Let's begin with the surface that the nanobody covered in the models: a patch on an excisionase family DNA-binding protein from the bacterial candidate phyla, where a loop runs beside helices rich in lysine and arginine. Every structure and outcome here was computed, so we are comparing predictions of binding, with nothing measured.

Here is the target: MATAKPHKVLAAGDVAKLLGVSYQYIDKLAQEGKLPFQQTSSGRIFLEEDVMAFKRKRDQKAKRDPRIKLRRRAKQG

And here is the starting nanobody, numbered sequentially along its chain: QVQLQESGGGLVQAGGSLRLSCAASGIILSDTNAAWYRQTPGKQRERIAIIFFTGTITYVDSVKGRFTISRDDAKNTMYLQMNSLIPEDTAVYYCNLIYLGEVEDREFWGRGTQVTVSS

This is the structural model for those sequences.
Amino acid sequence: MATAKPHKVLAAGDVAKLLGVSYQYIDKLAQEGKLPFQQTSSGRIFLEEDVMAFKRKRDQKAKRDPRIKLRRRAKQG
Amino acid sequence: QVQLQESGGGLVQAGGSLRLSCAASGIILSDTNAAWYRQTPGKQRERIAIIFFTGTITYVDSVKGRFTISRDDAKNTMYLQMNSLIPEDTAVYYCNLIYLGEVEDREFWGRGTQVTVSS
Repeated sequence: MATAKPHKVLAAGDVAKLLGVSYQYIDKLAQEGKLPFQQTSSGRIFLEEDVMAFKRKRDQKAKRDPRIKLRRRAKQG
Repeated sequence: QVQLQESGGGLVQAGGSLRLSCAASGIILSDTNAAWYRQTPGKQRERIAIIFFTGTITYVDSVKGRFTISRDDAKNTMYLQMNSLIPEDTAVYYCNLIYLGEVEDREFWGRGTQVTVSS
């Protein structure tokens, strides 16, 4: 495998599965400008690296604040 | 409690530069979507630059190439470097933070700082 490769993109449904949340929550985040995306003729696409960064930062926030750990994600799908 | 302290606004000649700062306390800036908005009288407030908490940065076309948003995590401060200013950049500039929570999002606004670009 080459050390450089194209950016991998995900549709909203794949993002929802990866993050363990509903498709509607991903659509809401995108519509409200809270998660970066690119608009295409086939719908919104998301860079996998942004989605993984989102996941990592969510996990880091939970570790820094024990009260965050006590709460479940409200938008599990 | 969350407090935002904006600074760096003022009067500048066209072609000049300013750097705006938004120092935050009570919230970790890198956990937020951190953005700059601006508003001119009679118009809606518009988001002109944002650092998503993922690290991705985007700009509106009217400022791309001239304005740079950045963040210093050690100082918990967001910046907007504004170069090649034109009179159309005259506005009140606001810092905005959105913390994405488990139940609800929390949004915070600065008081705004005036930027005036003279021709």

This was our first lead, and it had no reliably placed binding pose. A script chose the changes, always building on the current lead.

## Variant 1: F53W

F53W, in the nanobody's CDR2, was predicted to bind worse than the current lead. Tryptophan offered a broader ring than phenylalanine, but the pose remained uncertain, so no contact could explain the loss.

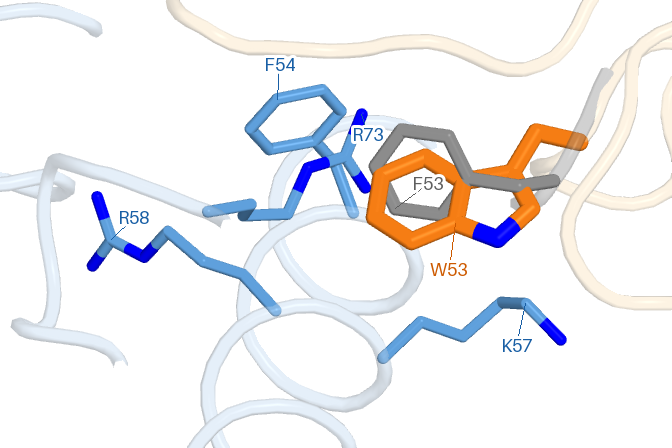
F53W near target Phe54, Lys57 and Arg58, with the old side chain gray, the new one orange and target residues blue. The close-ups each come from a single predicted structure, whose polar contacts are dashed; a bond that most other predictions lack is treated as absent in the text.

## Variant 2: N33F/E102K

For N33F/E102K, the prediction was weaker binding. A polar amide in CDR1 became aromatic and a charge in CDR3 was reversed. Without a settled pose, we could blame neither individually.

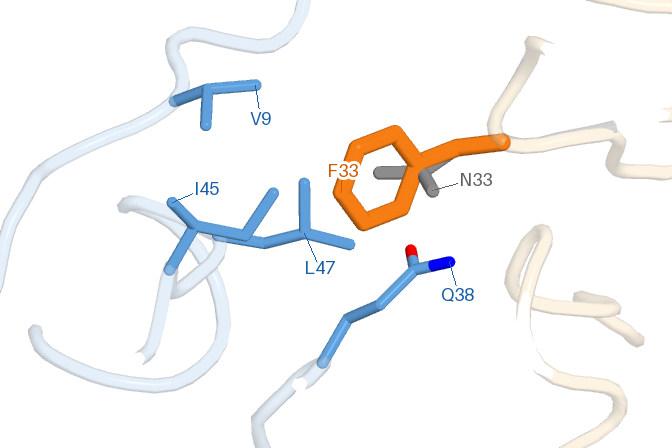
N33F with target Val9, Gln38, Ile45 and Leu47, the old binder laid onto the new pose.

## Variant 3: N33S/F53Y

N33S/F53Y was predicted to bind worse. Serine shortened the polar side chain in CDR1 and tyrosine added a hydroxyl to the CDR2 ring, but no dependable interface emerged.

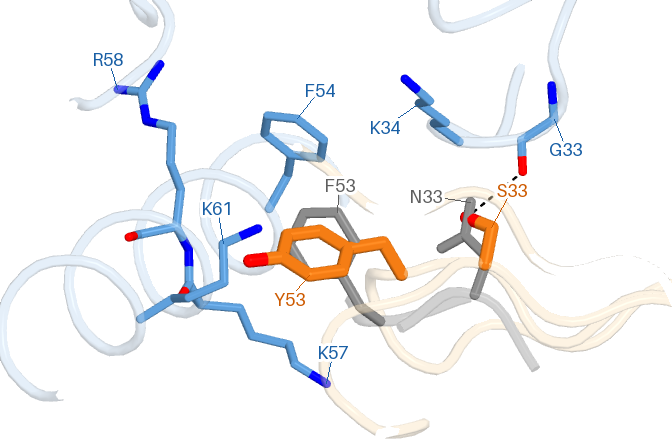
N33S/F53Y with target Gly33, Lys34, Phe54 and Lys57.

## Variant 4: L100V/D105S

With L100V/D105S, the nanobody was predicted to bind more weakly. CDR3 gave up some hydrophobic reach and a negative charge together, and its placement stayed unresolved.

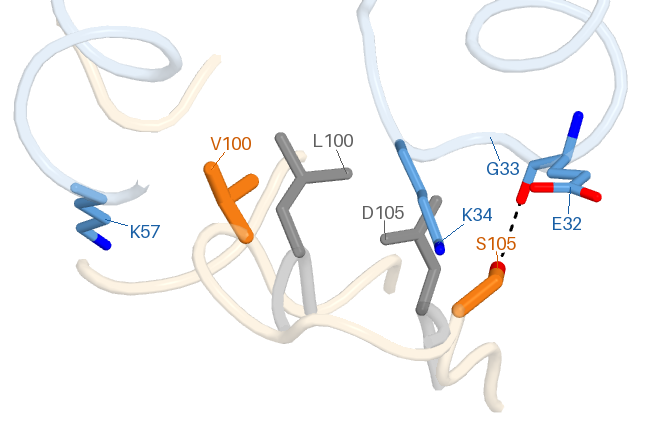
L100V/D105S with target Glu32, Gly33, Lys34 and Lys57, the old binder laid onto the new pose.

## Variant 5: S30A/E102I

S30A/E102I was also predicted to bind worse. It removed a CDR1 hydroxyl and replaced a CDR3 acid with a branched hydrophobic side chain, without yielding contacts we could trust.

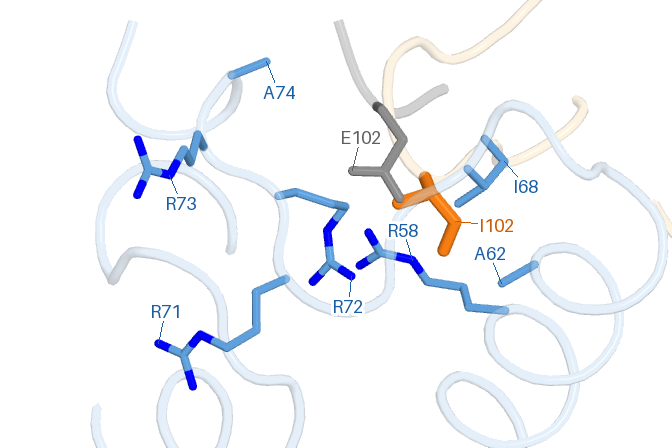
E102I with target Arg58, Ala62 and Ile68.

## Variant 6: E102Y

E102Y by itself lowered predicted binding. The pose was still in doubt, but simply losing this CDR3 charge was evidently insufficient when a large ring took its place.

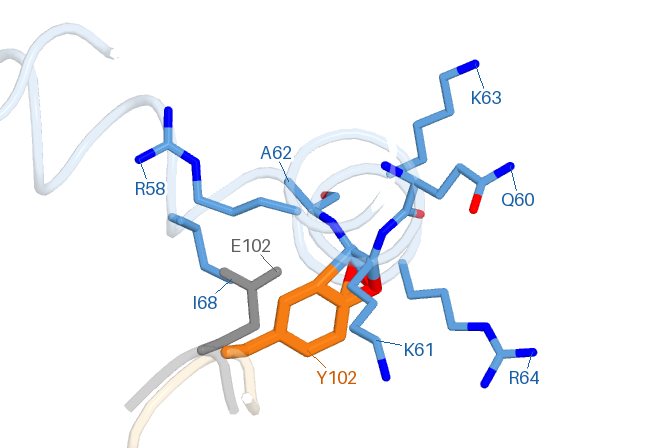
E102Y with target Lys61, Arg64 and Ile68, the old binder laid onto the new pose.

## Variant 7: F52L/E102Y

F52L/E102Y was predicted to bind more weakly than the current lead. Exchanging a CDR2 ring for leucine neither rescued the CDR3 tyrosine nor settled the complex.

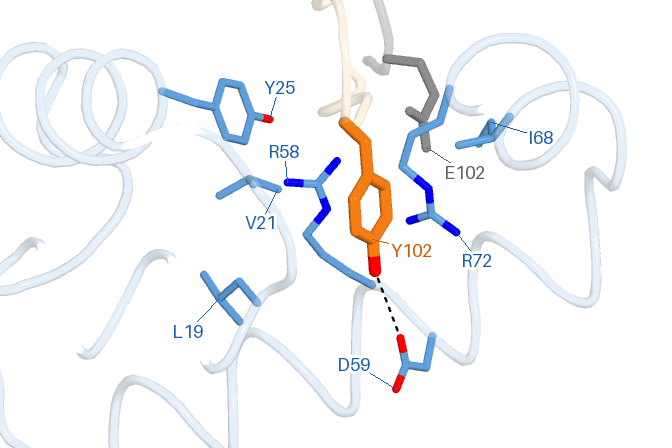
E102Y with target Tyr25, Arg58 and Ile68.

## Variant 8: D31K/L100T

For D31K/L100T, predicted binding was worse. CDR1 swapped an acid for a base while CDR3 took a smaller, more polar residue. The uncertain pose could not tell us which mattered.

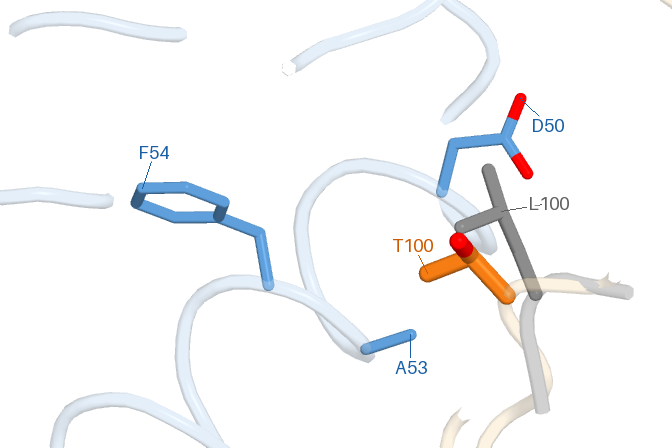
L100T with target Asp50, Ala53 and Phe54, the old binder laid onto the new pose.

## Variant 9: G101S

G101S was predicted to bind about as well as the current lead. Serine generally restricts a backbone more than glycine, but this CDR3 change established no clear pose and was not kept.

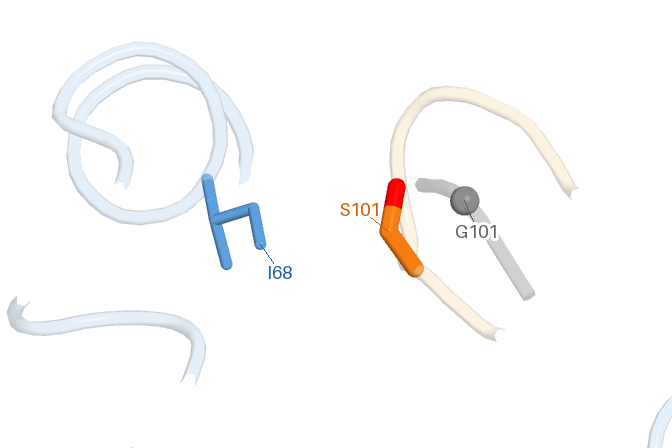
G101S with target Ile68.

## Variant 10: T56Y

T56Y was predicted to bind worse. It retained a hydroxyl in CDR2, though on a much longer side chain, and there were no reliable contacts to interpret.

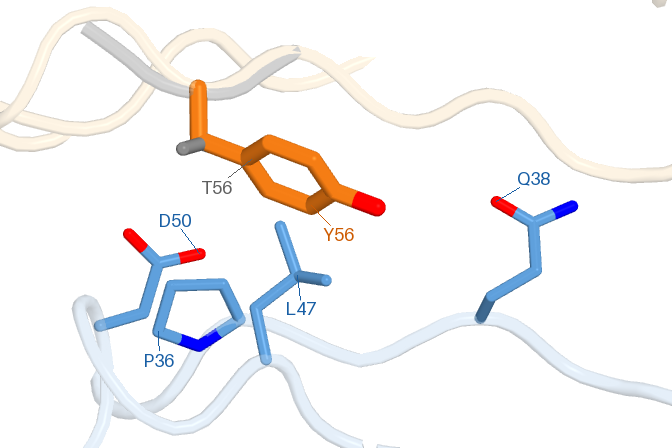
T56Y with target Pro36, Gln38, Leu47 and Asp50, the old binder laid onto the new pose.

## Variant 11: L100Y

Weaker binding was predicted for L100Y. An aromatic ring in place of this CDR3 leucine left the nanobody's position as doubtful as before.

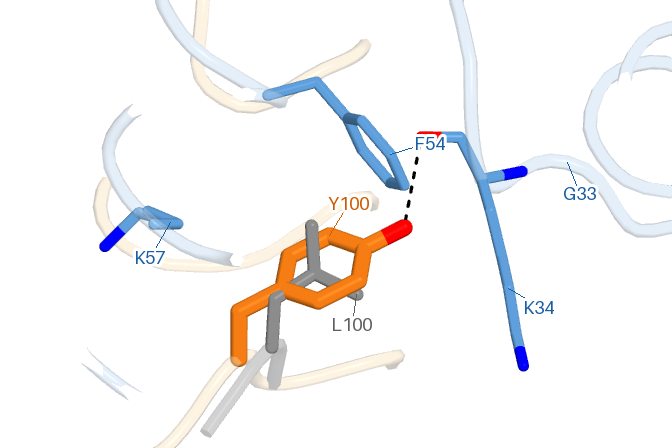
L100Y with target Lys34, Phe54 and Lys57, the old binder laid onto the new pose.

## Variant 12: F52T/L100W

F52T/L100W was predicted to bind worse. It took a ring out of CDR2 and put a larger one into CDR3, again without a defined interface. The starting sequence remained the current lead.

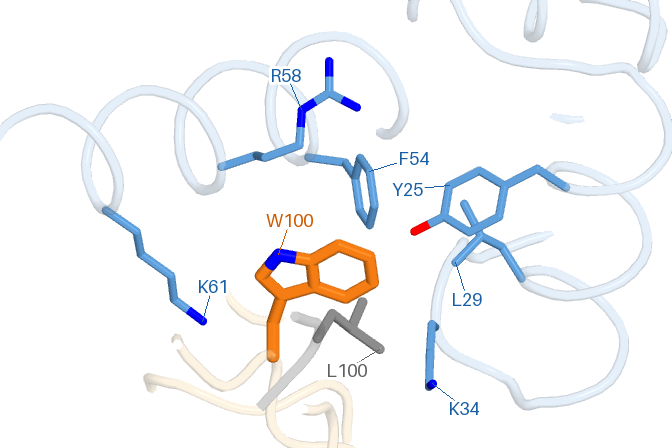
L100W with target Lys34, Phe54 and Arg58.

## Variant 13: E102A

E102A was predicted to bind far better and became the current lead. Now we had a credible pose, with the nanobody's Ala102 resting against target Lys61.

You might have expected glutamate to suit a lysine neighbor. But lysine also has a hydrocarbon stem, which a methyl group can lie against. Since tyrosine had fared poorly here, as had lysine and isoleucine in paired changes, a reasonable inference was that this CDR3 position preferred something compact and uncharged.

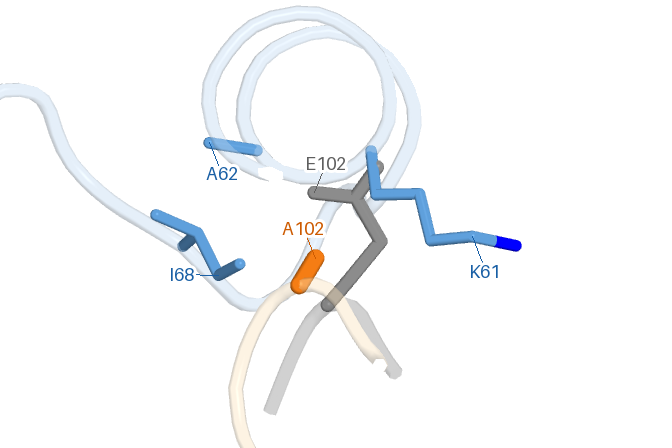
E102A with target Lys61, Ala62 and Ile68, the old binder laid onto the new pose.

## Variant 14: L29I/F53W

L29I/F53W was predicted to bind far more tightly, and both changes were carried forward. In CDR1, neither Leu29 nor Ile29 touched the target consistently. In CDR2, Phe53 had lain against target Ala53 and Lys57, and Trp53 kept these while also reaching target Pro36 and Phe54.

The pose shifted too. The nanobody's Phe52 gained contact with target Phe37, its Thr54 met target Asp50, and its Thr56 moved from target Pro36 to Gln38. In CDR3, Gly101 lost a backbone hydrogen bond to target Arg58, and Ala102 left target Lys61.

The broader ring plausibly covered this hydrophobic patch more fully, but we could not separate its contribution from that of Ile29. Remember that F53W alone had lowered predicted binding in the starting sequence, so the background mattered.

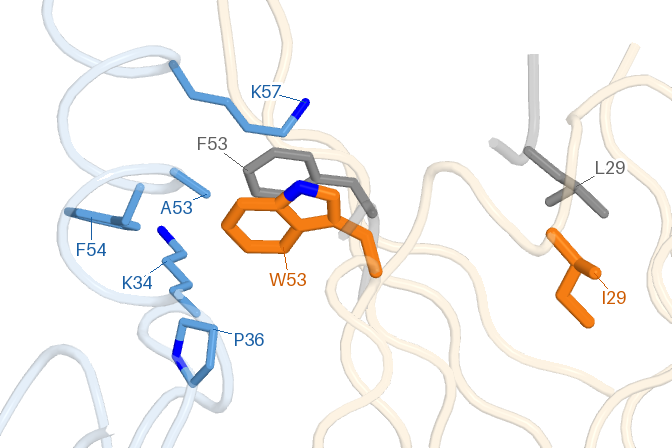
F53W from L29I/F53W, with target Pro36, Ala53, Phe54 and Lys57.

## Variant 15: W53M/I57Y

W53M/I57Y was predicted to bind worse than the current lead. The nanobody's Met53 still met target Ala53 and Lys57, but gave up Pro36 and Phe54. Also in CDR2, Ile57 had grazed target Gln38, whereas Tyr57 found no lasting partner, and neighboring Thr58 lost its hydrogen bond to the backbone of target Phe37. Reduced packing and the missing bond could both have contributed.

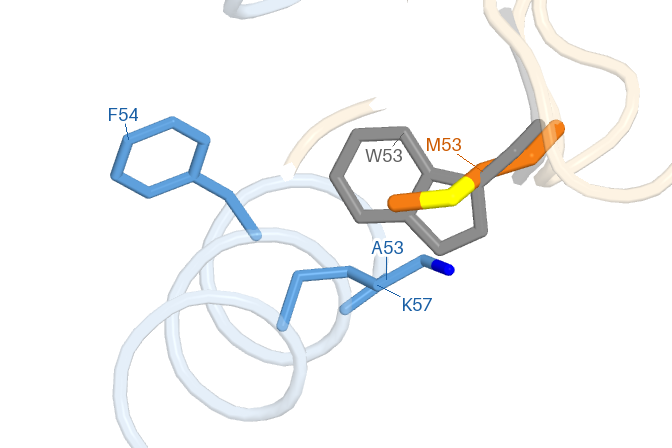
W53M with target Ala53, Phe54 and Lys57, the old binder laid onto the new pose.

## Variant 16: A102E

With A102E, the nanobody was predicted to bind far more weakly. Its Ala102 had been leaning on target Arg64, and restoring glutamate made the whole pose uncertain again. Even beside positive residues, the acid was disfavored, perhaps because it would have had to shed water without forming a well-aligned salt bridge.

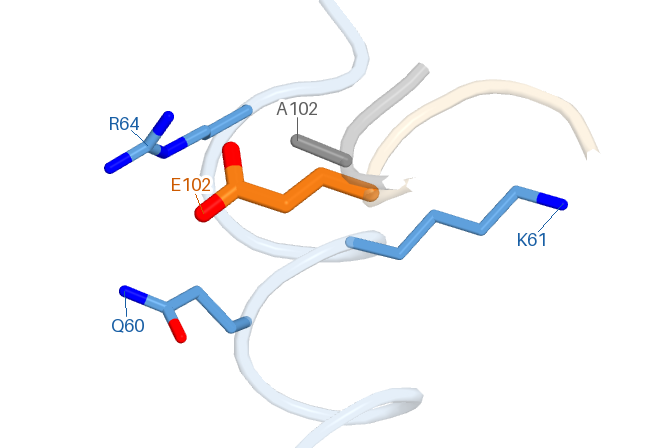
A102E with target Gln60, Lys61 and Arg64, the variant laid onto the earlier design's pose.

## Variant 17: D31E

D31E was predicted to bind better and became the current lead. This CDR1 change kept the negative charge and lengthened the side chain by one carbon. Neither residue made steady contact with the target, so the contacts did not explain the gain.

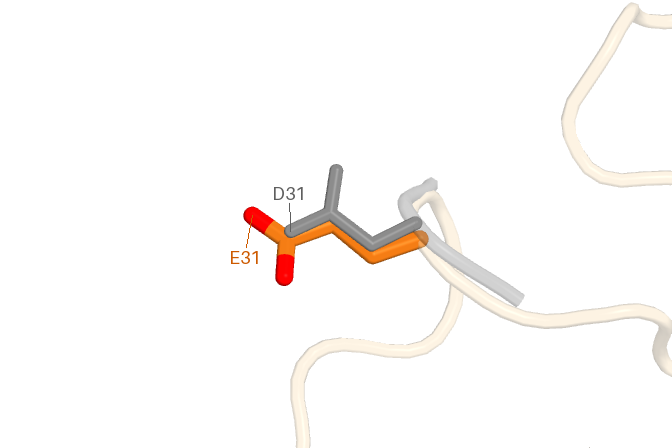
D31E, with no target residue close enough to be drawn.

## Variant 18: N33L

N33L was predicted to bind far worse. The nanobody's Asn33, in CDR1, had hydrogen-bonded to the backbone of target Gly33 and Lys34, and with leucine the pose could no longer be trusted. Leucine is similar in size but its side chain cannot make those bonds, which suggested that the amide helped anchor the nanobody. That also fitted the earlier paired changes placing phenylalanine or the shorter serine here.

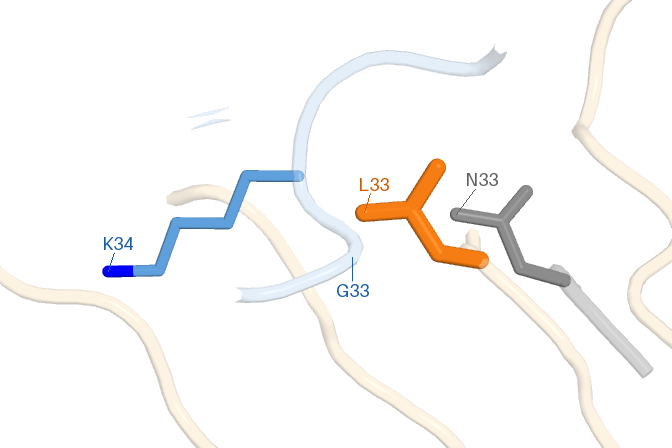
N33L with target Gly33 and Lys34.

## Variant 19: W53F/A102V

W53F/A102V left predicted binding about the same and was not adopted. The nanobody's Phe53 retained target Ala53 and Lys57 but lost Pro36 and Phe54. In CDR3, Ala102 had only brushed target Lys61 and Arg64, while Val102 sat against Arg64. A gain may have offset a loss, or both changes may have mattered little.

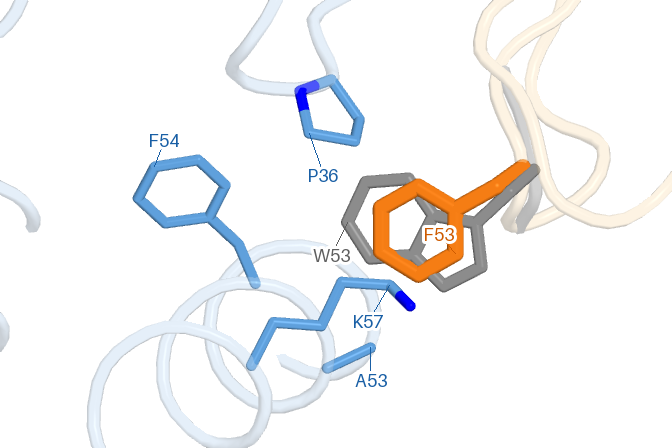
W53F with target Pro36, Ala53, Phe54 and Lys57, the old binder laid onto the new pose.

## What this target asked for

The best design was variant 17, carrying L29I/D31E/F53W/E102A. It had a confidently modelled interface and was predicted to bind far better than the start.

Here is its sequence: QVQLQESGGGLVQAGGSLRLSCAASGIIISETNAAWYRQTPGKQRERIAIIFWTGTITYVDSVKGRFTISRDDAKNTMYLQMNSLIPEDTAVYYCNLIYLGAVEDREFWGRGTQVTVSS

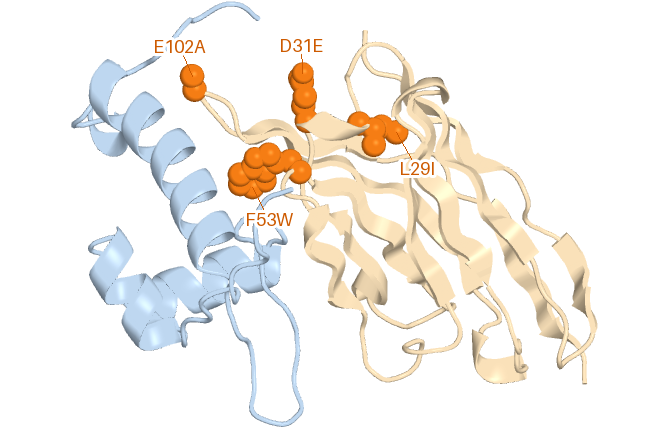
The final complex, with the target pale blue, the binder pale orange and side chains that differ from the start as orange spheres.

So what did the predictions favor? First, hydrophobic coverage from CDR2. The nanobody's Phe52 lay along target Gly33 and Leu35 through Phe37, with its Ile50 also against target Gly33. Its Trp53 covered target Pro36, Ala53, Phe54 and Lys57, although phenylalanine served about equally when paired with Val102.

Second, well-placed polar groups. The nanobody's Asn33 bonded to the target backbone at Gly33 and Lys34, its Thr58 to the backbone at Phe37, and its framework Arg47 to the backbone at Ala30 and Gln31. Its Thr54 and Thr56 both hydrogen-bonded to target Asp50. Of these, Asn33 had the strongest supporting evidence.

Third, a CDR3 that met both the hydrocarbon stems and the charged tips of the target's basic residues. The nanobody's Ile98 and Leu100 rested against target Lys34, with Leu100 also reaching Phe54 and Lys57, while its Asp105 formed salt bridges with target Lys34 and Arg58.

Finally, the predictions favored a small, nonpolar residue at nanobody position 102 and, for reasons the contacts left open, glutamate over aspartate at 31. They argued most strongly against glutamate at 102 and against replacing the amide at 33 with leucine. More tentatively, from tests in the starting sequence, they also discouraged tyrosine at 56, 100 or 102.